The chemical problem at this site was one of mixed character: a binder had to meet greasy and aromatic side chains on a set of strands, and also a neighbouring loop where phenylalanines lay among lysines and an arginine. The target was small ribosomal subunit protein bS6 from an unclassified Candidatus Omnitrophota bacterium, and the binder was an antibody Fv. All structures and binding changes were computed, and none was checked by measurement.

The target sequence: MEKTITARKYELVVIVDAKLLNEEKEAVCKEAADIVTKGGGKVINSQVWFDKHKFTFRIKKCTEGTYHLINFEGDASTVEKIHSNLRLNEKILRFAIMKAA

The starting antibody: VH: EVQLVQSGAEVKKPGESLKISCKGSGYDEDDPGVGWVRQMPGKGLEWMGIIDLDESDTRYSPSFQGQVTISADKSISTAYLQWSSLKASDTAMYYCARIDELLPAIQFWGQGTLVTVSS VL: DIVMTQSPDSLAVSLGERATINCKSSQSYLNNPNIAKLIAWYQQKPGQPPKLLIYWTSRRLSGVPDRFSGSGSGTDFTLTISSLQAEDVAVYYCQQREDSPVTFGQGTKVEIK

Computed backbone of the complex, before any changes:
């Protein structure tokens, strides 16, 4: 029996340069959360996963990143819009949206 | 689709040099890191190190520092693993791998290059 | 270096039964306890490269059957196959990415009893 899910849970990981000022990091995290909300998602929580995490290799010349985890709910159809808008943010080194299994 | 295609199997004698390759394709425009993993016959997986293709910045696992050379040619999206003087103990399967810093885990593996070093 | 120690080294399980593989890290300084740790699990069949199954301790990669599940916290992590199938005969590796360098467990061979 297959489950029907009208709202699906997602996890957004956003990586920014660990050397940014705390105010800048908070602003980028808020921008990411706002992009989720404007794209039709509902932010459940947001937190710093790693304040400073060394990459295996450089990402855009950065060696360390601050990882933000944003949990949200939404329709699968809104993920593409959120993804496209996140790509436009120059302070985001990398991001991914993962759906819950 | 991301693909990592490695050079073919090698049969060598102790003391010979060797350079094996890993060509990547299907990447987004992100700067990919290419790692190398050794698997000796009947043994587990061993992380050897990684190179940033764009910066040619290499990081080795401590037990492999000075034992091999990891290099790259970004113009052809290719990473290399190189020995100046092979030993019989270098006999192993060698995988290249793309680590994804977001997972972070190795989703994409090359098919492997079997290196056999014997008299 | 973080040492990842798997147990058992090999495991024989009847078809349709549960297989449980454990992985223990040598250090407990992993990140915030309220967030999943950066533990991955791989399956490797003879003559093939490893295949990623689980990342972030418990997230299945797309296309991985739901009989595979991961869990754990602190230093203790588990891969569970809820109903072993014949195609699940393989060697399984855990991997940490919490600190440099990347390290793998020594592997656990799963066989049909």
């Amino acid at each position: 029996m297959e489950k029907t899910i009208t709202a699906r849970k997602y996890e957004l990981v956003v990586i920014v340069d660990a050397k940014l000022l705390n105010e800048e990091k908070e602003a980028v995290c808020k921008e990411a959360a706002d992009i989720v909300t404007k794209g039709g998602g509902k932010v459940i929580n947001s937190q710093v996963w790693f304040d400073k995490h060394k990459f295996t290799f450089r990402i855009k010349k950065c060696t360390e990143g601050t990882y933000h985890l944003i949990n949200f709910e939404g329709d699968a159809s809104t993920v593409e819009k959120i993804h496209s808008n996140l790509r436009l943010n120059e302070k985001i080194l990398r991001f991914a949206i993962m759906k819950a299994a | 689709e991301v693909q990592l295609v490695q050079s073919g199997a090698e049969v060598k004698k102790p003391g010979e040099s060797l350079k094996i390759s890993c060509k990547g394709s299907g990447y987004d425009e992100d700067d990919p890191g290419v790692g190398w993993v050794r698997q000796m016959p009947g043994k587990g997986l061993e992380w050897m190190g990684i190179i940033d293709l764009d910066e040619s910045d290499t990081r080795y696992s401590p037990s492999f520092q000075g034992q091999v050379t990891i290099s790259a040619d970004k113009s052809i999206s290719t990473a290399y693993l190189q020995w100046s003087s092979l030993k019989a103990s270098d006999t192993a399967m060698y995988y290249c791998a793309r680590i994804d810093e977001l997972l972070p885990a190795i989703q994409f593996w090359g098919q492997g290059t079997l290196v056999t070093v014997s008299s | 270096d973080i040492v990842m120690t798997q147990s058992p080294d090999s495991l024989a399980v009847s078809l349709g039964e549960r297989a449980t593989i454990n992985c223990k890290s040598s250090q407990s300084y992993l990140n915030n306890p309220n967030i999943a740790k950066l533990i991955a699990w791989y399956q490797q069949k003879p003559g093939q490269p490893p295949k990623l199954l689980i990342y972030w301790t418990s997230r299945r990669l797309s296309g991985v059957p739901d009989r595979f599940s991961g869990s754990g916290s602190g230093t203790d992590f588990t891969l569970t196959i809820s109903s072993l199938q014949a195609e699940d005969v393989a060697v399984y590796y855990c991997q940490q990415r919490e600190d440099s360098p990347v390290t793998f467990g020594q592997g656990t061979k799963v066989e049909i009893k």

Numbering runs sequentially along each chain. Residues labelled heavy-chain or light-chain are the antibody's, and the partners they touch are the target's.

We begin with light-chain Ile35 to Tyr, Arg97 to Lys and Pro101 to Gln. The isoleucine lay against target Trp49, the arginine hydrogen-bonded to His53, Lys54 and Thr56, and the proline had no lasting partner. On this prediction, the replacements would make binding essentially no different. The tyrosine touched His53 instead, and the lysine still reached all three loop residues, suggesting a roughly even exchange. The starting antibody remained the working design.

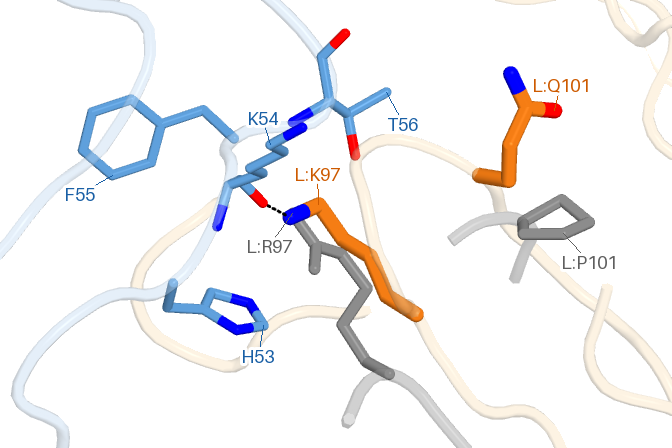
Light-chain Arg97 to Lys and Pro101 to Gln beside target His53 to Thr56, with old side chains gray, new ones orange and target residues blue. The close-ups each come from a single predicted structure, whose polar contacts are dashed; the text counts only contacts that most of the models share.

Next came heavy-chain Asp57 to Ile and Ile99 to Tyr, with light-chain Arg60 to Val. The aspartate formed a salt bridge with target Arg58, the isoleucine touched Thr56 and Phe57, and the arginine made no regular contact. The result was predicted parity in affinity, and nothing was kept. The salt bridge vanished and the tyrosine touched only Thr56, so that charge pair was apparently dispensable here.

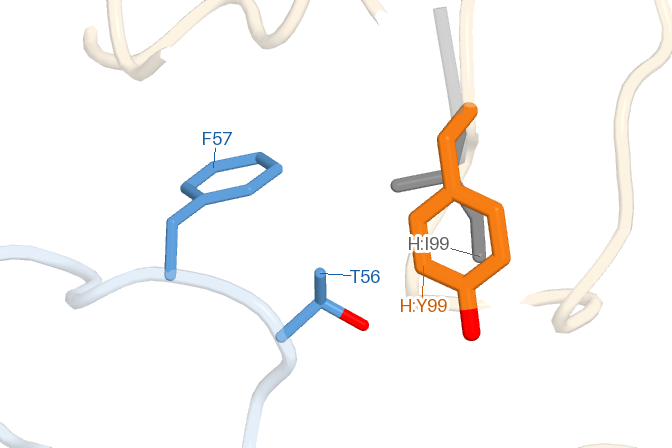
Heavy-chain Ile99 to Tyr near target Thr56 and Phe57.

Another variant combined heavy-chain Ile50 to Phe with light-chain Trp56 to Glu. The isoleucine rested on target Thr56 and Phe57, while the tryptophan covered Val13, Trp49 and Met98. The modelled complex bound less tightly than the working design and was dropped. No reliable pose emerged. Putting a charge on that greasy patch was plausibly costly, though the bulkier phenylalanine may have contributed.

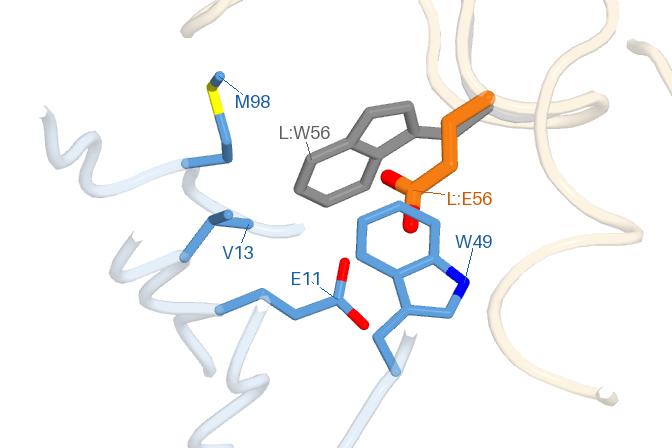
Light-chain Trp56 to Glu, laid onto the earlier design's pose, with target Glu11, Val13, Trp49 and Met98.

Then came heavy-chain Leu102 to Ile and light-chain Leu38 to Thr. The first leucine sat among target Val13, Ile15, Arg94, Phe95 and Ala96; the second touched Phe50 and His53. This variant was predicted to bind more tightly and became the working design. The isoleucine kept the same neighbours, the threonine retained Phe50, and light-chain Lys37 gained contact with Phe50 and a hydrogen bond to the Trp49 backbone. A closer fit seemed possible, but neither replacement could be credited alone.

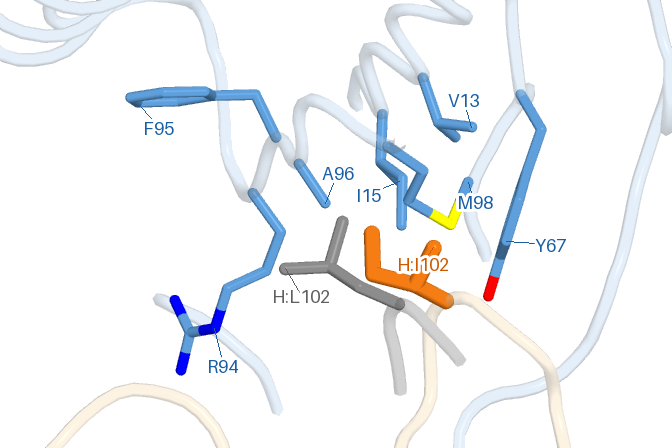
Heavy-chain Leu102 to Ile among target Val13, Ile15, Tyr67, Arg94, Phe95, Ala96 and Met98.

Heavy-chain Ile99 to Leu changed a residue that now only grazed target Thr56. The calculation indicated stronger binding, and the leucine was carried forward. It too only grazed Thr56, while heavy-chain Arg59 picked up Phe57. The contacts did not clearly explain the gain.

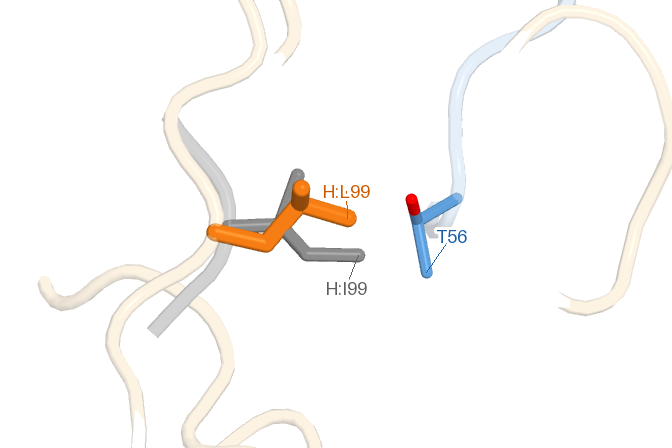
Heavy-chain Ile99 to Leu beside target Thr56.

The next variant carried heavy-chain Ile50 to Trp and Glu101 to Phe, with light-chain Lys37 to Gly and Tyr55 to Trp. The isoleucine touched target Thr56 and Phe57, and the glutamate hydrogen-bonded to Thr56 and Tyr67. The lysine lay along Trp49 and Phe50, and the tyrosine against Met98. A large loss of affinity was predicted, and the variant was discarded. It could not be placed with confidence. Removing hydrogen-bonding side chains while adding bulky rings probably spoiled the fit, though the blame could not be apportioned.

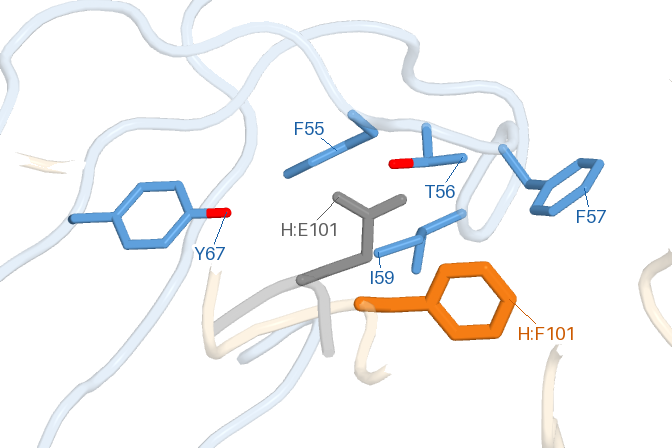
Heavy-chain Glu101 to Phe with target Phe55, Thr56, Phe57, Ile59 and Tyr67.

Heavy-chain Pro104 to Leu altered a CDR-H3 residue resting on target Phe50 and His53. The resulting complex was computed to bind more tightly, so the leucine stayed. It met the same rings, while heavy-chain Leu103 gained Met98 and Asp30 formed a backbone hydrogen bond to Arg94. Leucine may have covered the rings better, or freed the backbone from proline's constraint.

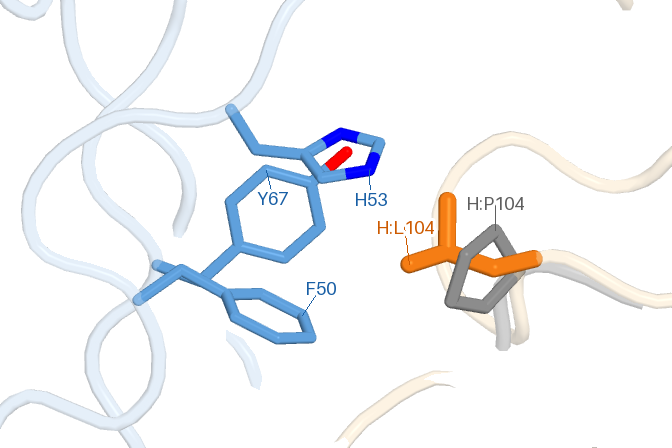
Heavy-chain Pro104 to Leu near target Phe50, His53 and Tyr67.

Heavy-chain Pro32 to Val and Asp52 to Asn then accompanied light-chain Arg97 to Lys. The proline had no consistent partner, the aspartate touched target Phe57, and the arginine bonded to Thr56 and the Lys54 backbone. This variant was expected to bind more tightly, and all three replacements were adopted. The valine brushed Phe57 and Arg94, the asparagine added a hydrogen bond to the Arg58 backbone, and the lysine added one to His53. Heavy-chain Glu29 also formed a salt bridge with Arg94. These polar links probably helped collectively.

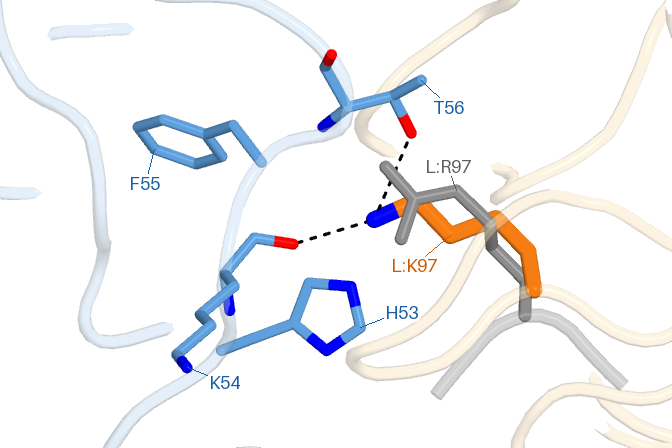
Light-chain Arg97 to Lys beside target His53, Lys54, Phe55 and Thr56.

Next were heavy-chain Asn52 to Asp and Leu104 to Ala, with light-chain Asp99 to Gly. The asparagine held target Phe57 and the Arg58 backbone, the leucine covered Phe50 and His53, and the aspartate touched Lys54. Binding was predicted to weaken, and the working design stood. The new aspartate lacked the backbone bond, the alanine scarcely reached His53, and the glycine skimmed the loop. Losing an amide donor and hydrophobic cover offered a likely explanation.

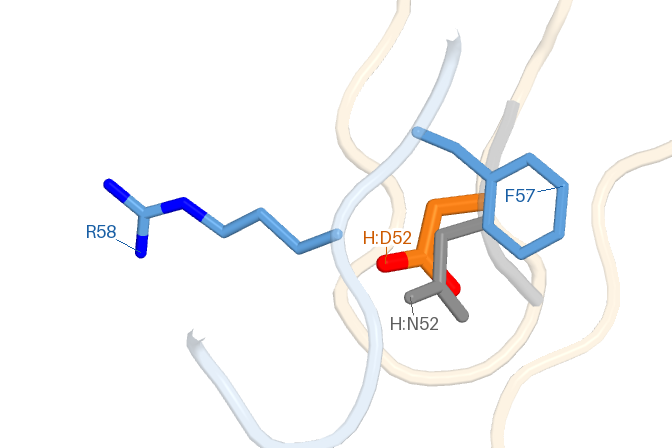
Heavy-chain Asn52 to Asp near target Phe57 and Arg58.

Light-chain Asp99 to Gly was then made alone, changing the residue against target Lys54. Computed affinity came out about level, and it was not adopted. The glycine made no lasting contact, suggesting that the aspartate contributed little and that the preceding loss arose from the heavy-chain replacements.

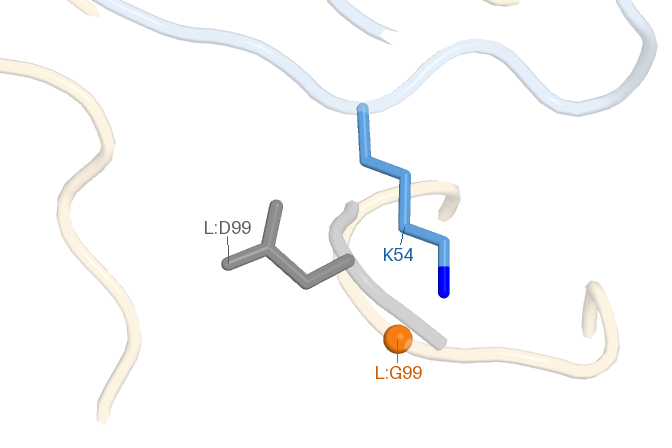
Light-chain Asp99 to Gly beside target Lys54.

Light-chain Tyr29 to His involved a CDR-L1 residue with no regular target partner. The modelled complex held about as tightly as the working design, which was retained. The histidine also stayed clear of the target, presumably explaining the indifference.

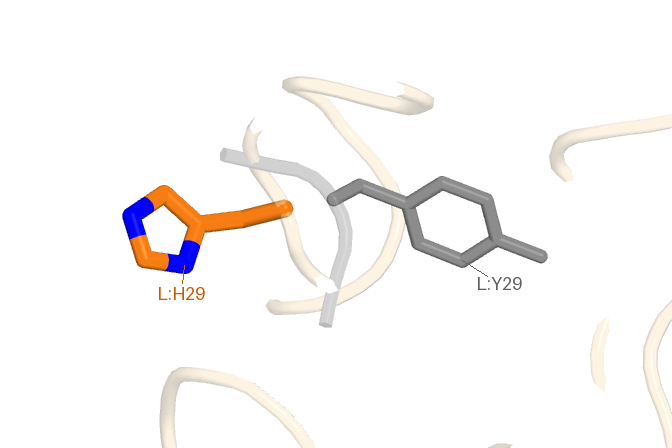
Light-chain Tyr29 to His, with no target residue close enough to draw.

Heavy-chain Leu103 to Pro changed a residue at the fringe of target Met98. This variant was predicted to bind about equally well and was left aside. The proline settled against Met98, but heavy-chain Glu101 lost some contact with Thr56 and traded one Tyr67 hydrogen bond for another. The effects may have cancelled.

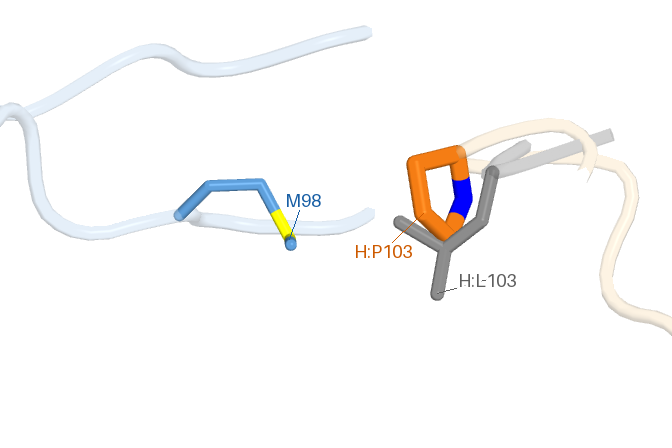
Heavy-chain Leu103 to Pro beside target Met98.

Light-chain Asn32 to Asp, Thr57 to Glu, Asp99 to Gly and Pro101 to Gln came together. Only Asp99 had a steady partner, target Lys54. On this prediction, binding would be stronger, and all four were kept. The glycine skimmed the loop and the others remained out of contact, while heavy-chain Ile102 gained Met98 and light-chain Trp56 gained Leu69. Since the glycine alone had been neutral, the others probably mattered, through indirect effects that the contacts left unclear.

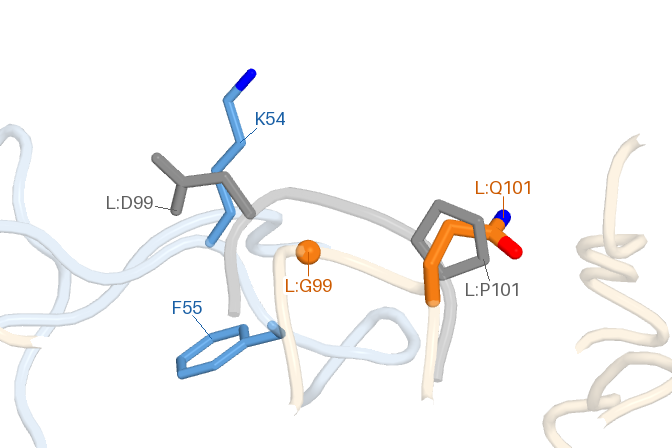
Light-chain Asp99 to Gly and Pro101 to Gln near target Lys54 and Phe55.

Another variant joined heavy-chain Asp30 to Glu, Leu103 to Asn and Leu104 to Gln with light-chain Lys97 to Glu. The aspartate's backbone bonded to target Arg94, Leu103 brushed Met98, Leu104 covered Phe50 and His53, and the lysine bonded to His53, Lys54 and Thr56. Predicted affinity fell, and the variant was dropped. The Arg94 bond survived, but the asparagine lost Met98, the glutamine gave up Phe50 while bonding to Tyr67, and light-chain Glu97 held only His53. Reduced hydrophobic cover and fewer loop bonds were plausible causes.

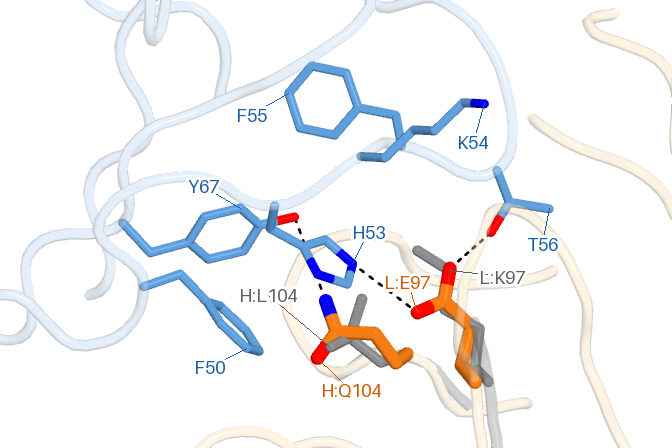
Light-chain Lys97 to Glu and heavy-chain Leu104 to Gln with target Phe50, His53 to Thr56, and Tyr67.

Heavy-chain Asn52 to Tyr and Leu104 to Ile were combined with light-chain Asn34 to Gly. The heavy-chain asparagine held target Phe57 and the Arg58 backbone, the leucine touched Phe50 and His53, and the light-chain asparagine touched Phe50. The modelled complex bound far less tightly and was not kept. The isoleucine retained both rings and added Tyr67, but the glycine hardly reached Phe50 and the tyrosine kept only Phe57. Heavy-chain Asp30, Asp31 and Asp57 also lost hydrogen bonds, suggesting a wider disturbance.

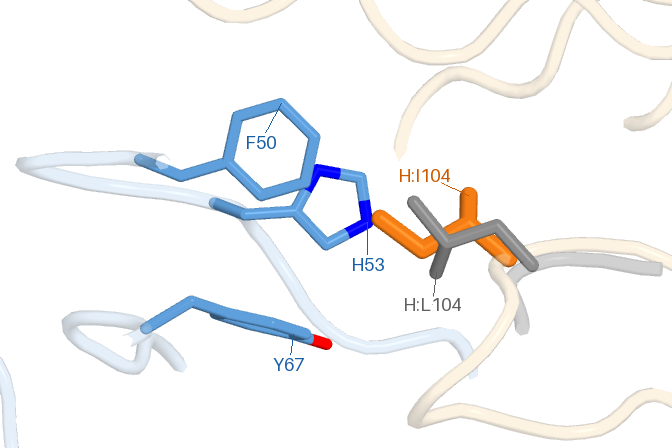
Heavy-chain Leu104 to Ile near target Phe50, His53 and Tyr67.

The best design overall was therefore the one that acquired the four light-chain replacements together. It had a confidently modelled interface and was predicted to bind far better than the start.

Its sequence: VH: EVQLVQSGAEVKKPGESLKISCKGSGYDEDDVGVGWVRQMPGKGLEWMGIINLDESDTRYSPSFQGQVTISADKSISTAYLQWSSLKASDTAMYYCARLDEILLAIQFWGQGTLVTVSS VL: DIVMTQSPDSLAVSLGERATINCKSSQSYLNDPNIAKTIAWYQQKPGQPPKLLIYWESRRLSGVPDRFSGSGSGTDFTLTISSLQAEDVAVYYCQQKEGSQVTFGQGTKVEIK

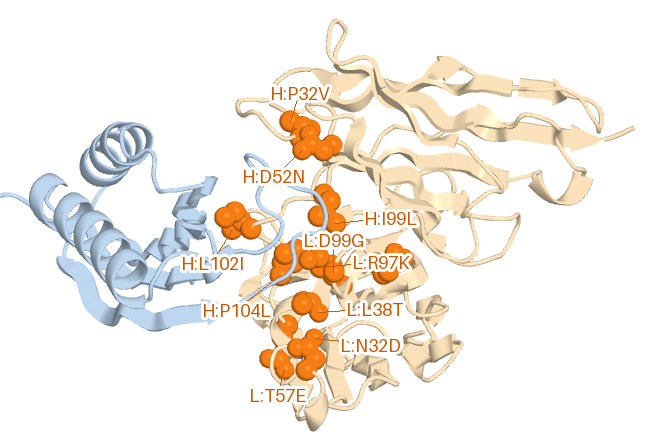
The final complex, with target pale blue, binder pale orange and side chains differing from the start as orange spheres.

What did this target want? On its strands, the predictions favored hydrophobic cover: heavy-chain Ile102 among Val13, Ile15, Phe95, Ala96 and Met98, and light-chain Trp56 across Val13, Trp49, Leu69 and Met98. Leucine was favored at heavy-chain 104, against Phe50 and His53, and at heavy-chain 99, beside Thr56.

Along the target's loop, they favored hydrogen-bonding side chains, namely heavy-chain Asn52 and Glu101 and light-chain Lys97, with heavy-chain acids facing Arg58 and Arg94. They argued against aromatic rings at heavy-chain 50, 52 and 101, small or polar residues at heavy-chain 104, and acids at light-chain 56 and 97. Those warnings all came from combined replacements, so each remained tentative.